The binder covered a helical face of the target, a four-helix bundle protein, where a row of acidic side chains ran beside a hydrophobic patch. It was a nanobody of 120 residues, and all three of its CDR loops reached this surface.

Target: MIVCLNLIFTAMNFRFESLDIWKESIDLTNILFDIADLAEEKKKYKFAEQLNGAALSISNNIAEGSGSYSNKDFANFLNISRRSIFECANILHVYEKRRIITEDQRLNLNDKLLELSKKIHFFRKSLIN

Starting binder: EVQLAESGGGLVEPGGSLRLSCAASGRTDDILTMGWGRQAPGKQRELVATIGAVGKARYVDSVKGRFTISRDNAKNTVYLQMNSLKPEDTAVYYCNAYSFSDSPSSLGSWGQGTQVTVSS

Folding the sequences together gives this model.
């Protein structure tokens, strides 16, 4: 039955796939990968590696945390995800100083990173309060 | 803001090819990433291909080897060459662009879409 197969696939989605913070983190991570490509084009491979790693950690920790048996454990993963956002923000300051991006570009990315950080914080608080 | 105009959709037989184009206009001096998404009936929109300012392309697995994304930075235009089309590729295809001048809550602008129908 085609209807039964469609219902089965929909019901089998991972919890994180429905989280707005996860969806937004994937989009932001891909933007940050494109920023890291600017560094790689300038042969600054270490800078590219570090940004890619920090960016991927944002979404990885949301997804991994959503599989926790307790809300306390999930909240701990969300805190790690937020710390990865702070790491991205720090790396982008270095990118600006090295003229990989402009100040205006960094400020725009900083605002997007801050906005996601706030959403993760609010979601985390709702889990433990 | 960035405005996006798609073209090149149509009806094609399985195994056929189509080439989509999208021209960006307006505030185009800060576009980092361009891409294509698609939305099939009853499904959510999904990104299928993106291309960054340095020309590095990324694809979802279902289109790898069949679709090729390219961009002309001078014209602020992105293309999607779609080969070996299958009925499951039937969807409205939307152009996507991320610009640094978009609002902080926005993760990109979308065009109005162009219909691609793959039918025998």
């Amino acid at each position: 039955m085609i209807v039964c197969l469609n219902l089965i696939f929909t019901a089998m989605n991972f919890r994180f796939e429905s989280l707005d913070i996860w969806k937004e983190s994937i989009d932001l991570t891909n933007i940050l990968f494109d920023i890291a490509d600017l560094a790689e084009e300038k042969k600054k491979y270490k800078f590219a590696e570090q940004l890619n790693g920090a960016a991927l950690s944002i979404s990885n920790n949301i997804a991994e945390g959503s599989g926790s048996y307790s809300n306390k454990d999930f909240a701990n993963f969300l805190n790690i995800s937020r710390r990865s956002i702070f790491e991205c923000a720090n790396i982008l300051h270095v990118y600006e100083k090295r003229r990989i991006i402009t100040e205006d570009q960094r400020l725009n990315l900083n605002d997007k990173l801050l906005e996601l950080s706030k959403k993760i914080h609010f979601f985390r608080k709702s889990l433990i309060n | 803001e960035v405005q996006l105009a798609e073209s090149g959709g149509g009806l094609v037989e399985p195994g056929g090819s189509l080439r989509l184009s999208c021209a960006a206009s307006g505030r185009t001096d800060d576009i980092l990433t361009m891409g294509w998404g698609r939305q099939a009936p009853g499904k959510q929109r999904e990104l299928v291909a993106t291309i960054g300012a340095v020309g590095k392309a990324r694809y979802v697995d279902s289109v790898k080897g069949r679709f090729t994304i390219s961009r002309d930075n001078a014209k602020n235009t992105v293309y999607l060459q779609m080969n070996s089309l299958k009925p499951e590729d039937t969807a409205v295809y939307y152009c996507n662009a991320y610009s640094f001048s978009d609002s902080p809550s926005s993760l990109g602008s979308w065009g109005q879409g162009t219909q691609v129908t793959v039918s025998s």

Residues are numbered sequentially along each chain, not by an antibody scheme. All structures and outcomes here were computed and would need testing by experiment. Each trial was compared with the baseline, the best design up to that point.

## Trial 1: L32F and K56R

The binder's Leu32, in CDR1, lay against the target's Asp34 and Ile35, while Lys56, in CDR2, formed salt bridges with the target's Asp37 and Glu40. Carrying L32F and K56R, the binder was predicted to attach far less firmly, and the baseline stood. No reliable bound structure emerged, and neither swap could be blamed individually.

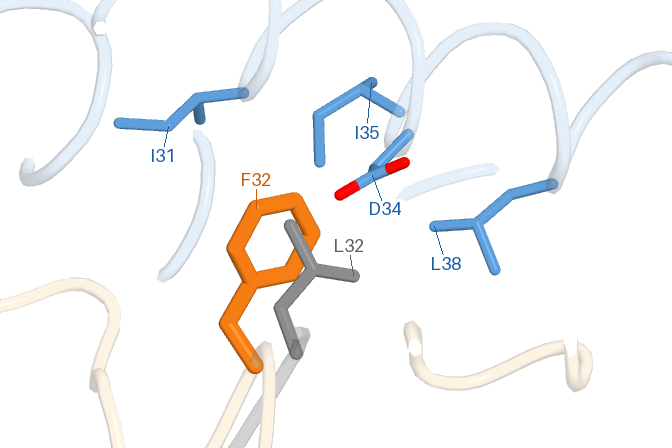
L32F near the target's Ile31, Asp34, Ile35 and Leu38, with the old side chain gray, the new one orange and target residues blue. Only one of the repeated predictions is pictured each time, with dashes for its possible hydrogen bonds; the description keeps to bonds found in a majority of the models.

## Trial 2: D30R

Asp30, in CDR1, only grazed the target's Gln105. D30R left a much weaker predicted binder and was dropped. Its placement was uncertain, and so faint an original contact did little to explain the loss.

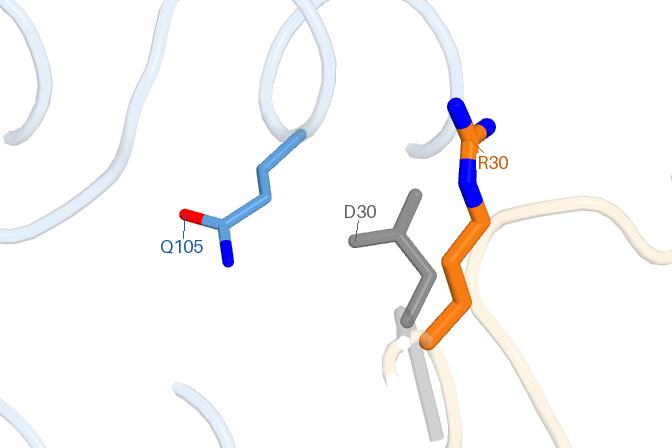
D30R beside the target's Gln105.

## Trial 3: P104S and S106N

In CDR3, Pro104 rested on the target's Asp111, and Ser106 made a backbone hydrogen bond to the target's Lys112. With P104S and S106N, predicted binding went up, and the pair entered the baseline. Both new residues made backbone hydrogen bonds to Lys112, and the binder's Val54 gained contact with the target's Leu38. Removing proline may have let the loop settle better, though neither swap was tested alone.

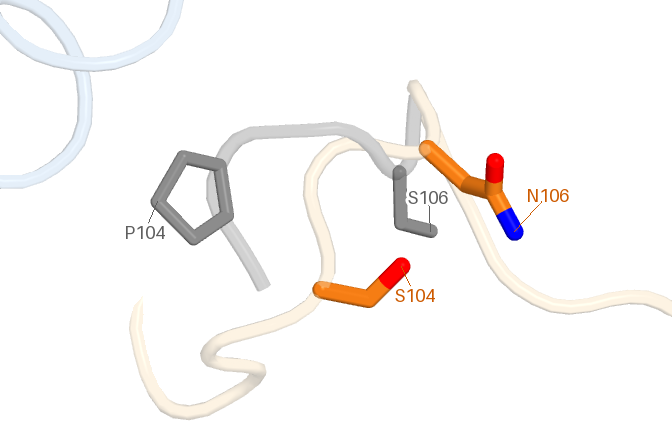
P104S and S106N, with the old binder laid onto the new pose.

## Trial 4: D30Q and A53E

Asp30 now formed a hydrogen bond with the target's Gln105, and Ala53, in CDR2, just brushed the target's Leu38. The prediction placed D30Q with A53E far below the baseline, so both were discarded. There was no dependable pose to inspect. Disturbing that bond or bringing glutamate toward an acidic helix could each have contributed.

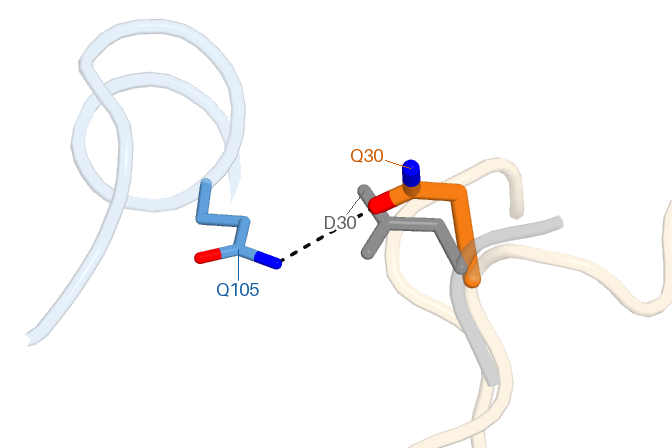
D30Q beside the target's Gln105.

## Trial 5: R58M and S105N

Arg58, in CDR2, formed salt bridges with the target's Asp34 and Asp37, while Ser105, in CDR3, scarcely reached the target's Lys112. R58M and S105N probably left the binder holding much less tightly, and neither was kept. The modelled pose was unreliable. Methionine cannot form salt bridges, making it the likelier cause.

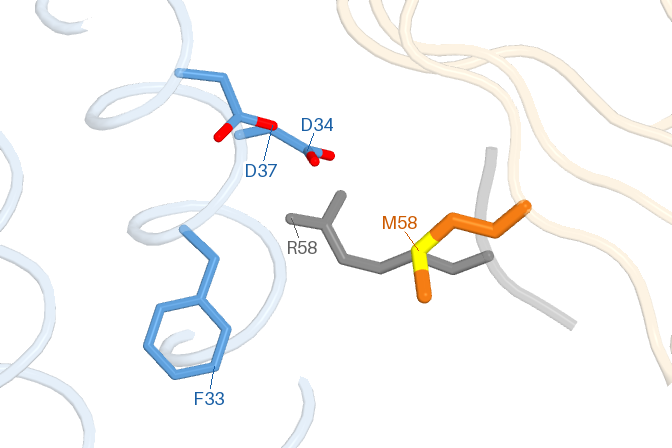
R58M near the target's Phe33, Asp34 and Asp37.

## Trial 6: R58I and Y98F

Arg58 paired with the same two aspartates. Tyr98, in CDR3, lay against the target's Ile31 and Lys112 and hydrogen-bonded to its Asn108. With R58I and Y98F, the binder was expected to attach far less firmly, leaving the baseline unchanged. No trustworthy pose resulted. Losing the arginine's charge, the tyrosine's hydroxyl or both could have been responsible.

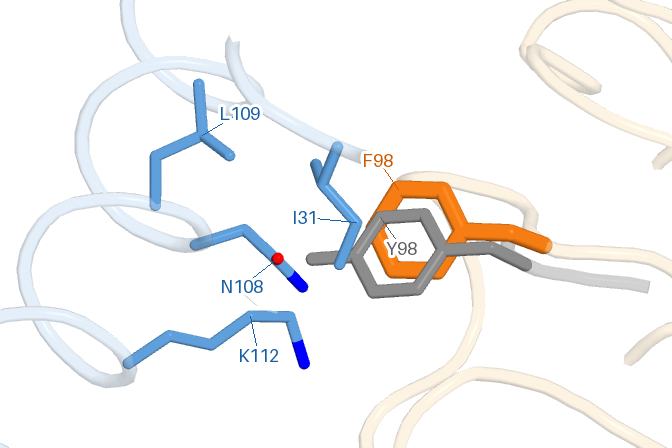
Y98F among the target's Ile31, Asn108, Leu109 and Lys112.

## Trial 7: I31L and A53D

The binder's Ile31, in CDR1, had no consistent target contact, and Ala53 lightly touched the target's Leu38. I31L and A53D made a far weaker binder in the prediction and were set aside. Contacts at both positions stayed much the same, but the binder's Phe100 lost its backbone hydrogen bond to the target's Asn108. As with A53E, added negative charge may have been unwelcome, though neither acidic swap was isolated.

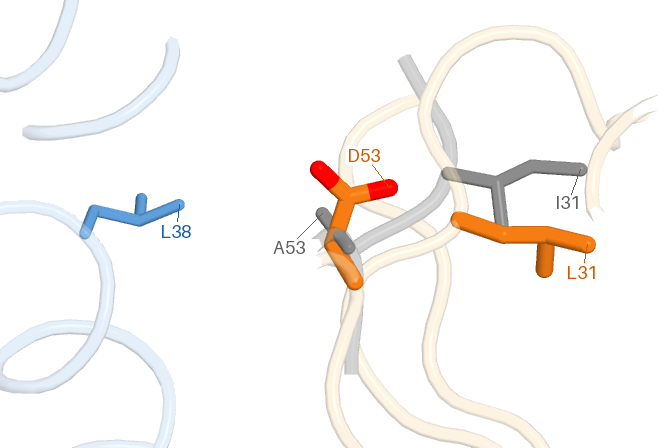
A53D and I31L, with the target's Leu38.

## Trial 8: L32F

Leu32 still sat against the target's Asp34 and Ile35. Computed binding rose with L32F alone, and it joined the baseline. Phe32 kept both contacts and also reached the target's Leu38, suggesting that the ring covered more of the hydrophobic patch.

Elsewhere, the binder's Thr33 gained contact with the target's Ile31, and its Gln44 and Thr50 formed hydrogen bonds to the target's Lys23 and Asn30, respectively. The binder's Asp30 lost its bond to Gln105, and Val54 left Leu38. The contrast with trial 1 suggested that the swap's effect depended on the rest of the binder.

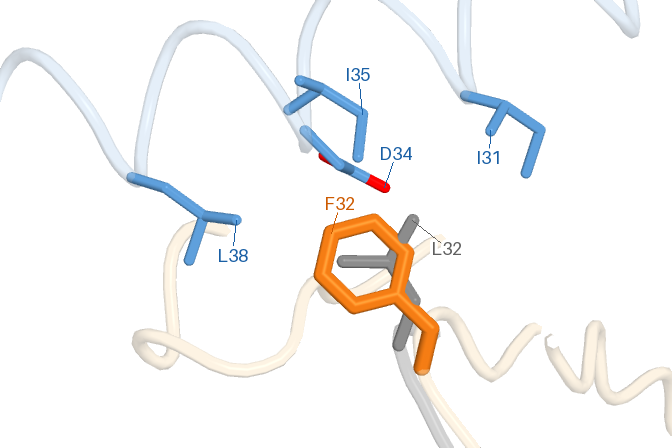
L32F near the target's Ile31, Asp34, Ile35 and Leu38.

## Trial 9: D29S

Asp29, in CDR1, made no lasting contact with the target. D29S was ranked far below the baseline in predicted binding and was not retained. The pose became uncertain. Contacts did not explain this, although the aspartate may have supported the loop's shape.

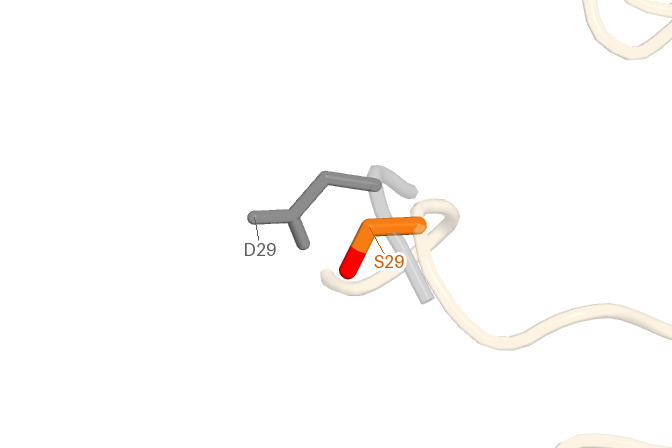
D29S, with no target residue close enough to draw.

## Trial 10: A53K and K56R

Ala53 by now had no stable target contact, and Lys56 formed a salt bridge with the target's Asp37. A53K and K56R likely left the binder holding more tightly, and both were carried forward. Arg56 lay against Asp37 and formed a salt bridge with the target's Glu40, while Lys53 found no regular partner. Arginine's reach and the extra positive charge may both have suited this acidic stretch, but their shares could not be separated.

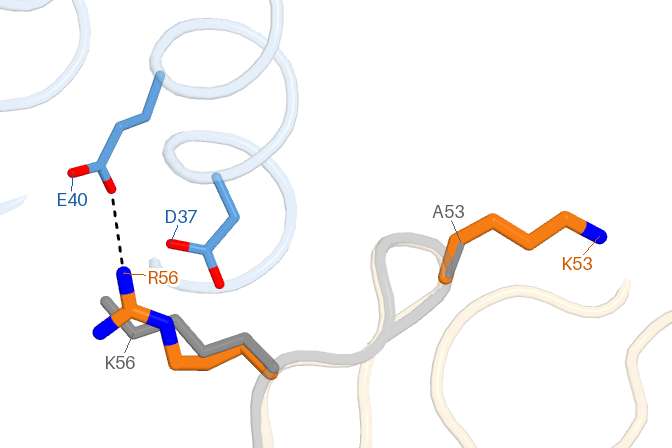
K56R and A53K, with the target's Asp37 and Glu40.

## Trial 11: R58E

Arg58 rested on the target's Phe33 as well as bridging Asp34 and Asp37. Carrying R58E, the binder was modelled as attaching far less firmly, and arginine stayed. No credible pose remained. Glutamate presumably replaced attraction with repulsion, and all three replacements tried here pointed to a need for positive charge.

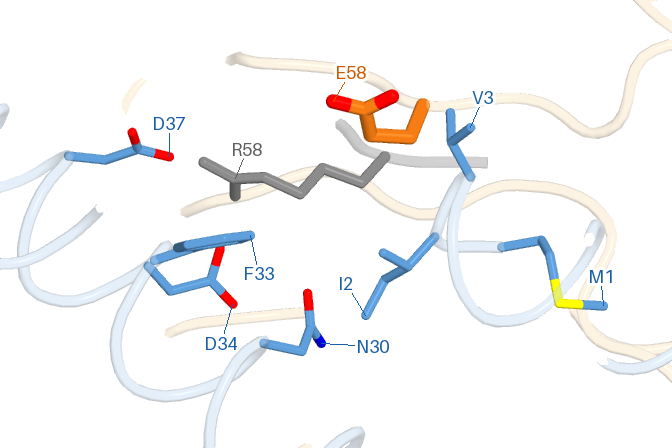
R58E near the target's Asn30, Phe33, Asp34 and Asp37.

## Trial 12: T33R

Thr33, in CDR1, touched the target's Ile31 and hydrogen-bonded to its Asp34. T33R gave a much weaker predicted binder and was rejected. The complex could not be modelled with confidence. Despite its complementary charge, arginine was perhaps too long to reproduce threonine's close fit.

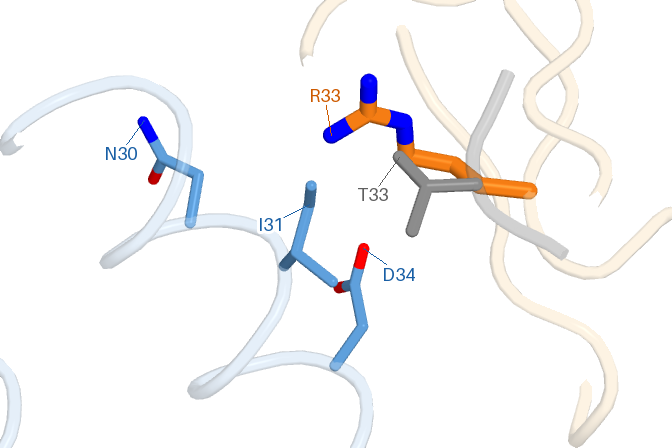
T33R near the target's Asn30, Ile31 and Asp34.

## Trial 13: T33I and Y98F

Thr33 and Tyr98 both contacted the target's Ile31 and formed hydrogen bonds to its Asp34 and Asn108, respectively. Tyr98 also leaned on Lys112. Under T33I and Y98F, predicted binding fell sharply, and the baseline held.

The new side chains still packed against the target, but both hydrogen bonds vanished. The binder's Asn106 gained a hydrogen bond to Lys112, while its Gln44 and Thr50 lost theirs and Arg58 left Phe33. Packing apparently could not make up for the missing hydroxyls, though which mattered more remained unknown.

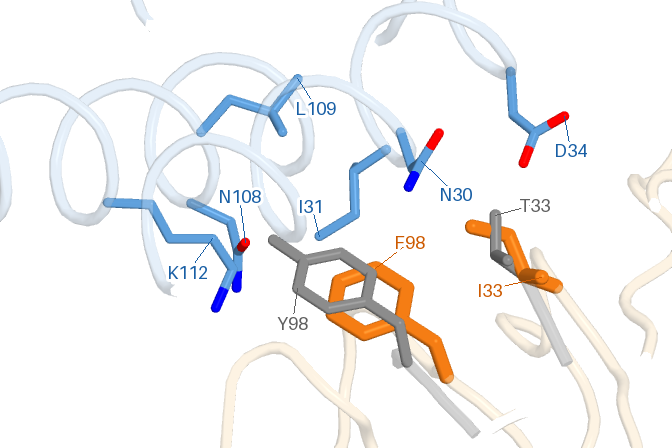
Y98F and T33I near the target's Ile31, Asp34, Asn108 and Lys112.

## Trial 14: T33W and G52P

Thr33 met the target's Ile31 and Asp34 as before, and Gly52, in CDR2, made glancing contact with Asp34. T33W with G52P landed far below the baseline in the prediction, and neither was adopted. No convincing pose was found. Tryptophan removed the hydroxyl and added bulk, while proline may have strained the loop.

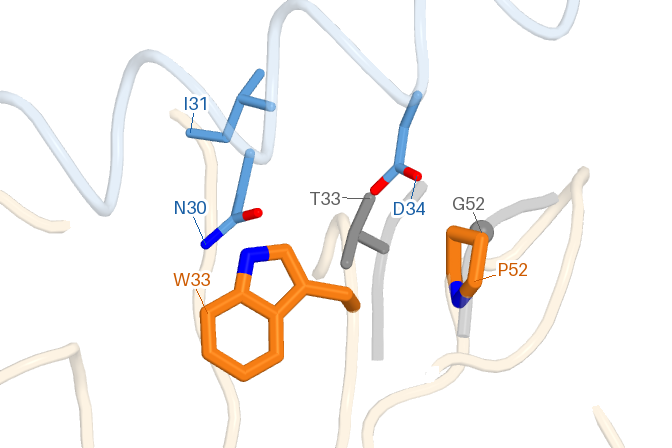
T33W and G52P near the target's Asn30, Ile31 and Asp34.

## Trial 15: Y98Q and N106D

Tyr98 spanned the target's Ile31, Asn108 and Lys112, and Asn106 made a backbone hydrogen bond to Lys112. Y98Q and N106D probably loosened binding greatly, so the baseline was kept. The pose was doubtful. Glutamine can form hydrogen bonds but lacks tyrosine's broad ring, a plausible cause, although N106D could also have contributed.

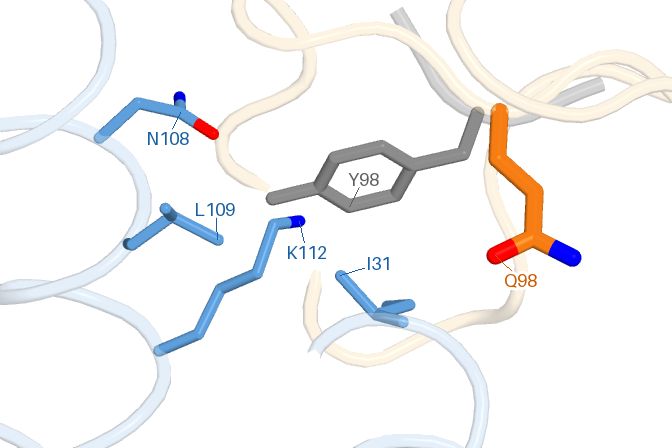
Y98Q among the target's Ile31, Asn108, Leu109 and Lys112.

## Trial 16: Y98S

Tyr98 again offered packing against the target's Ile31 and Lys112 and a hydrogen bond to Asn108. With Y98S, the binder was expected to attach far less firmly, and tyrosine remained. No reliable structure resulted. Serine's hydroxyl was presumably too close to the backbone to substitute, and the variants together suggested that both ring and hydroxyl mattered.

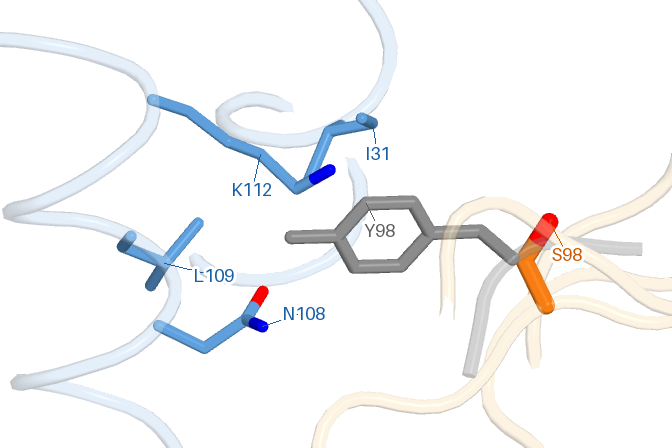
Y98S among the target's Ile31, Asn108, Leu109 and Lys112.

## What the target wants

The best design came from trial 10 and carried L32F, A53K, K56R, P104S and S106N. It was predicted to bind far better than the start, with a confidently modelled interface.

Final binder: EVQLAESGGGLVEPGGSLRLSCAASGRTDDIFTMGWGRQAPGKQRELVATIGKVGRARYVDSVKGRFTISRDNAKNTVYLQMNSLKPEDTAVYYCNAYSFSDSSSNLGSWGQGTQVTVSS

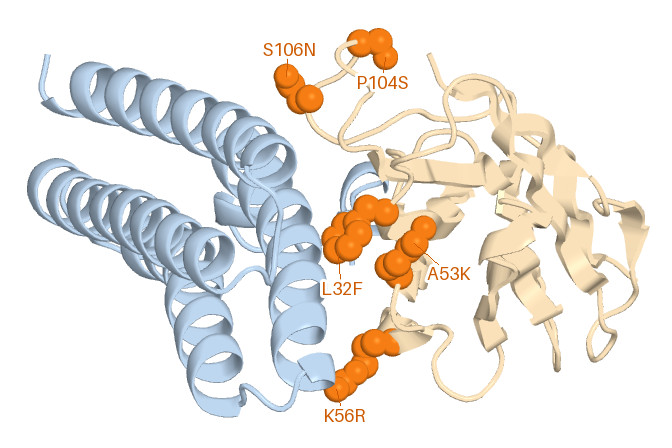
The final complex, with the target pale blue, the binder pale orange and side chains that differ from the start as orange spheres.

The predictions favored positive charge in CDR2, with Arg58 facing the target's Asp34 and Asp37 and Arg56 facing Glu40. On the hydrophobic patch they favored aromatic rings: Phe32 covered the target's Ile35 and Leu38, while Phe100, never varied, covered Ile35 and Leu109.

Two positions appeared to need packing and hydrogen bonding together. Small, polar Thr33 suited the target's Ile31 and Asp34, and Tyr98 laid its ring against Ile31 and Lys112 while reaching Asn108. Serine at 104 and asparagine at 106 were favored as a pair beside Lys112.

The predictions argued against removing the charge at 58, enlarging Thr33 or replacing Tyr98 and, less conclusively, against acidic residues at 53. They also favored leaving the binder's Asp29 and Asp30 alone, since swaps there were costly despite little direct contact with the target.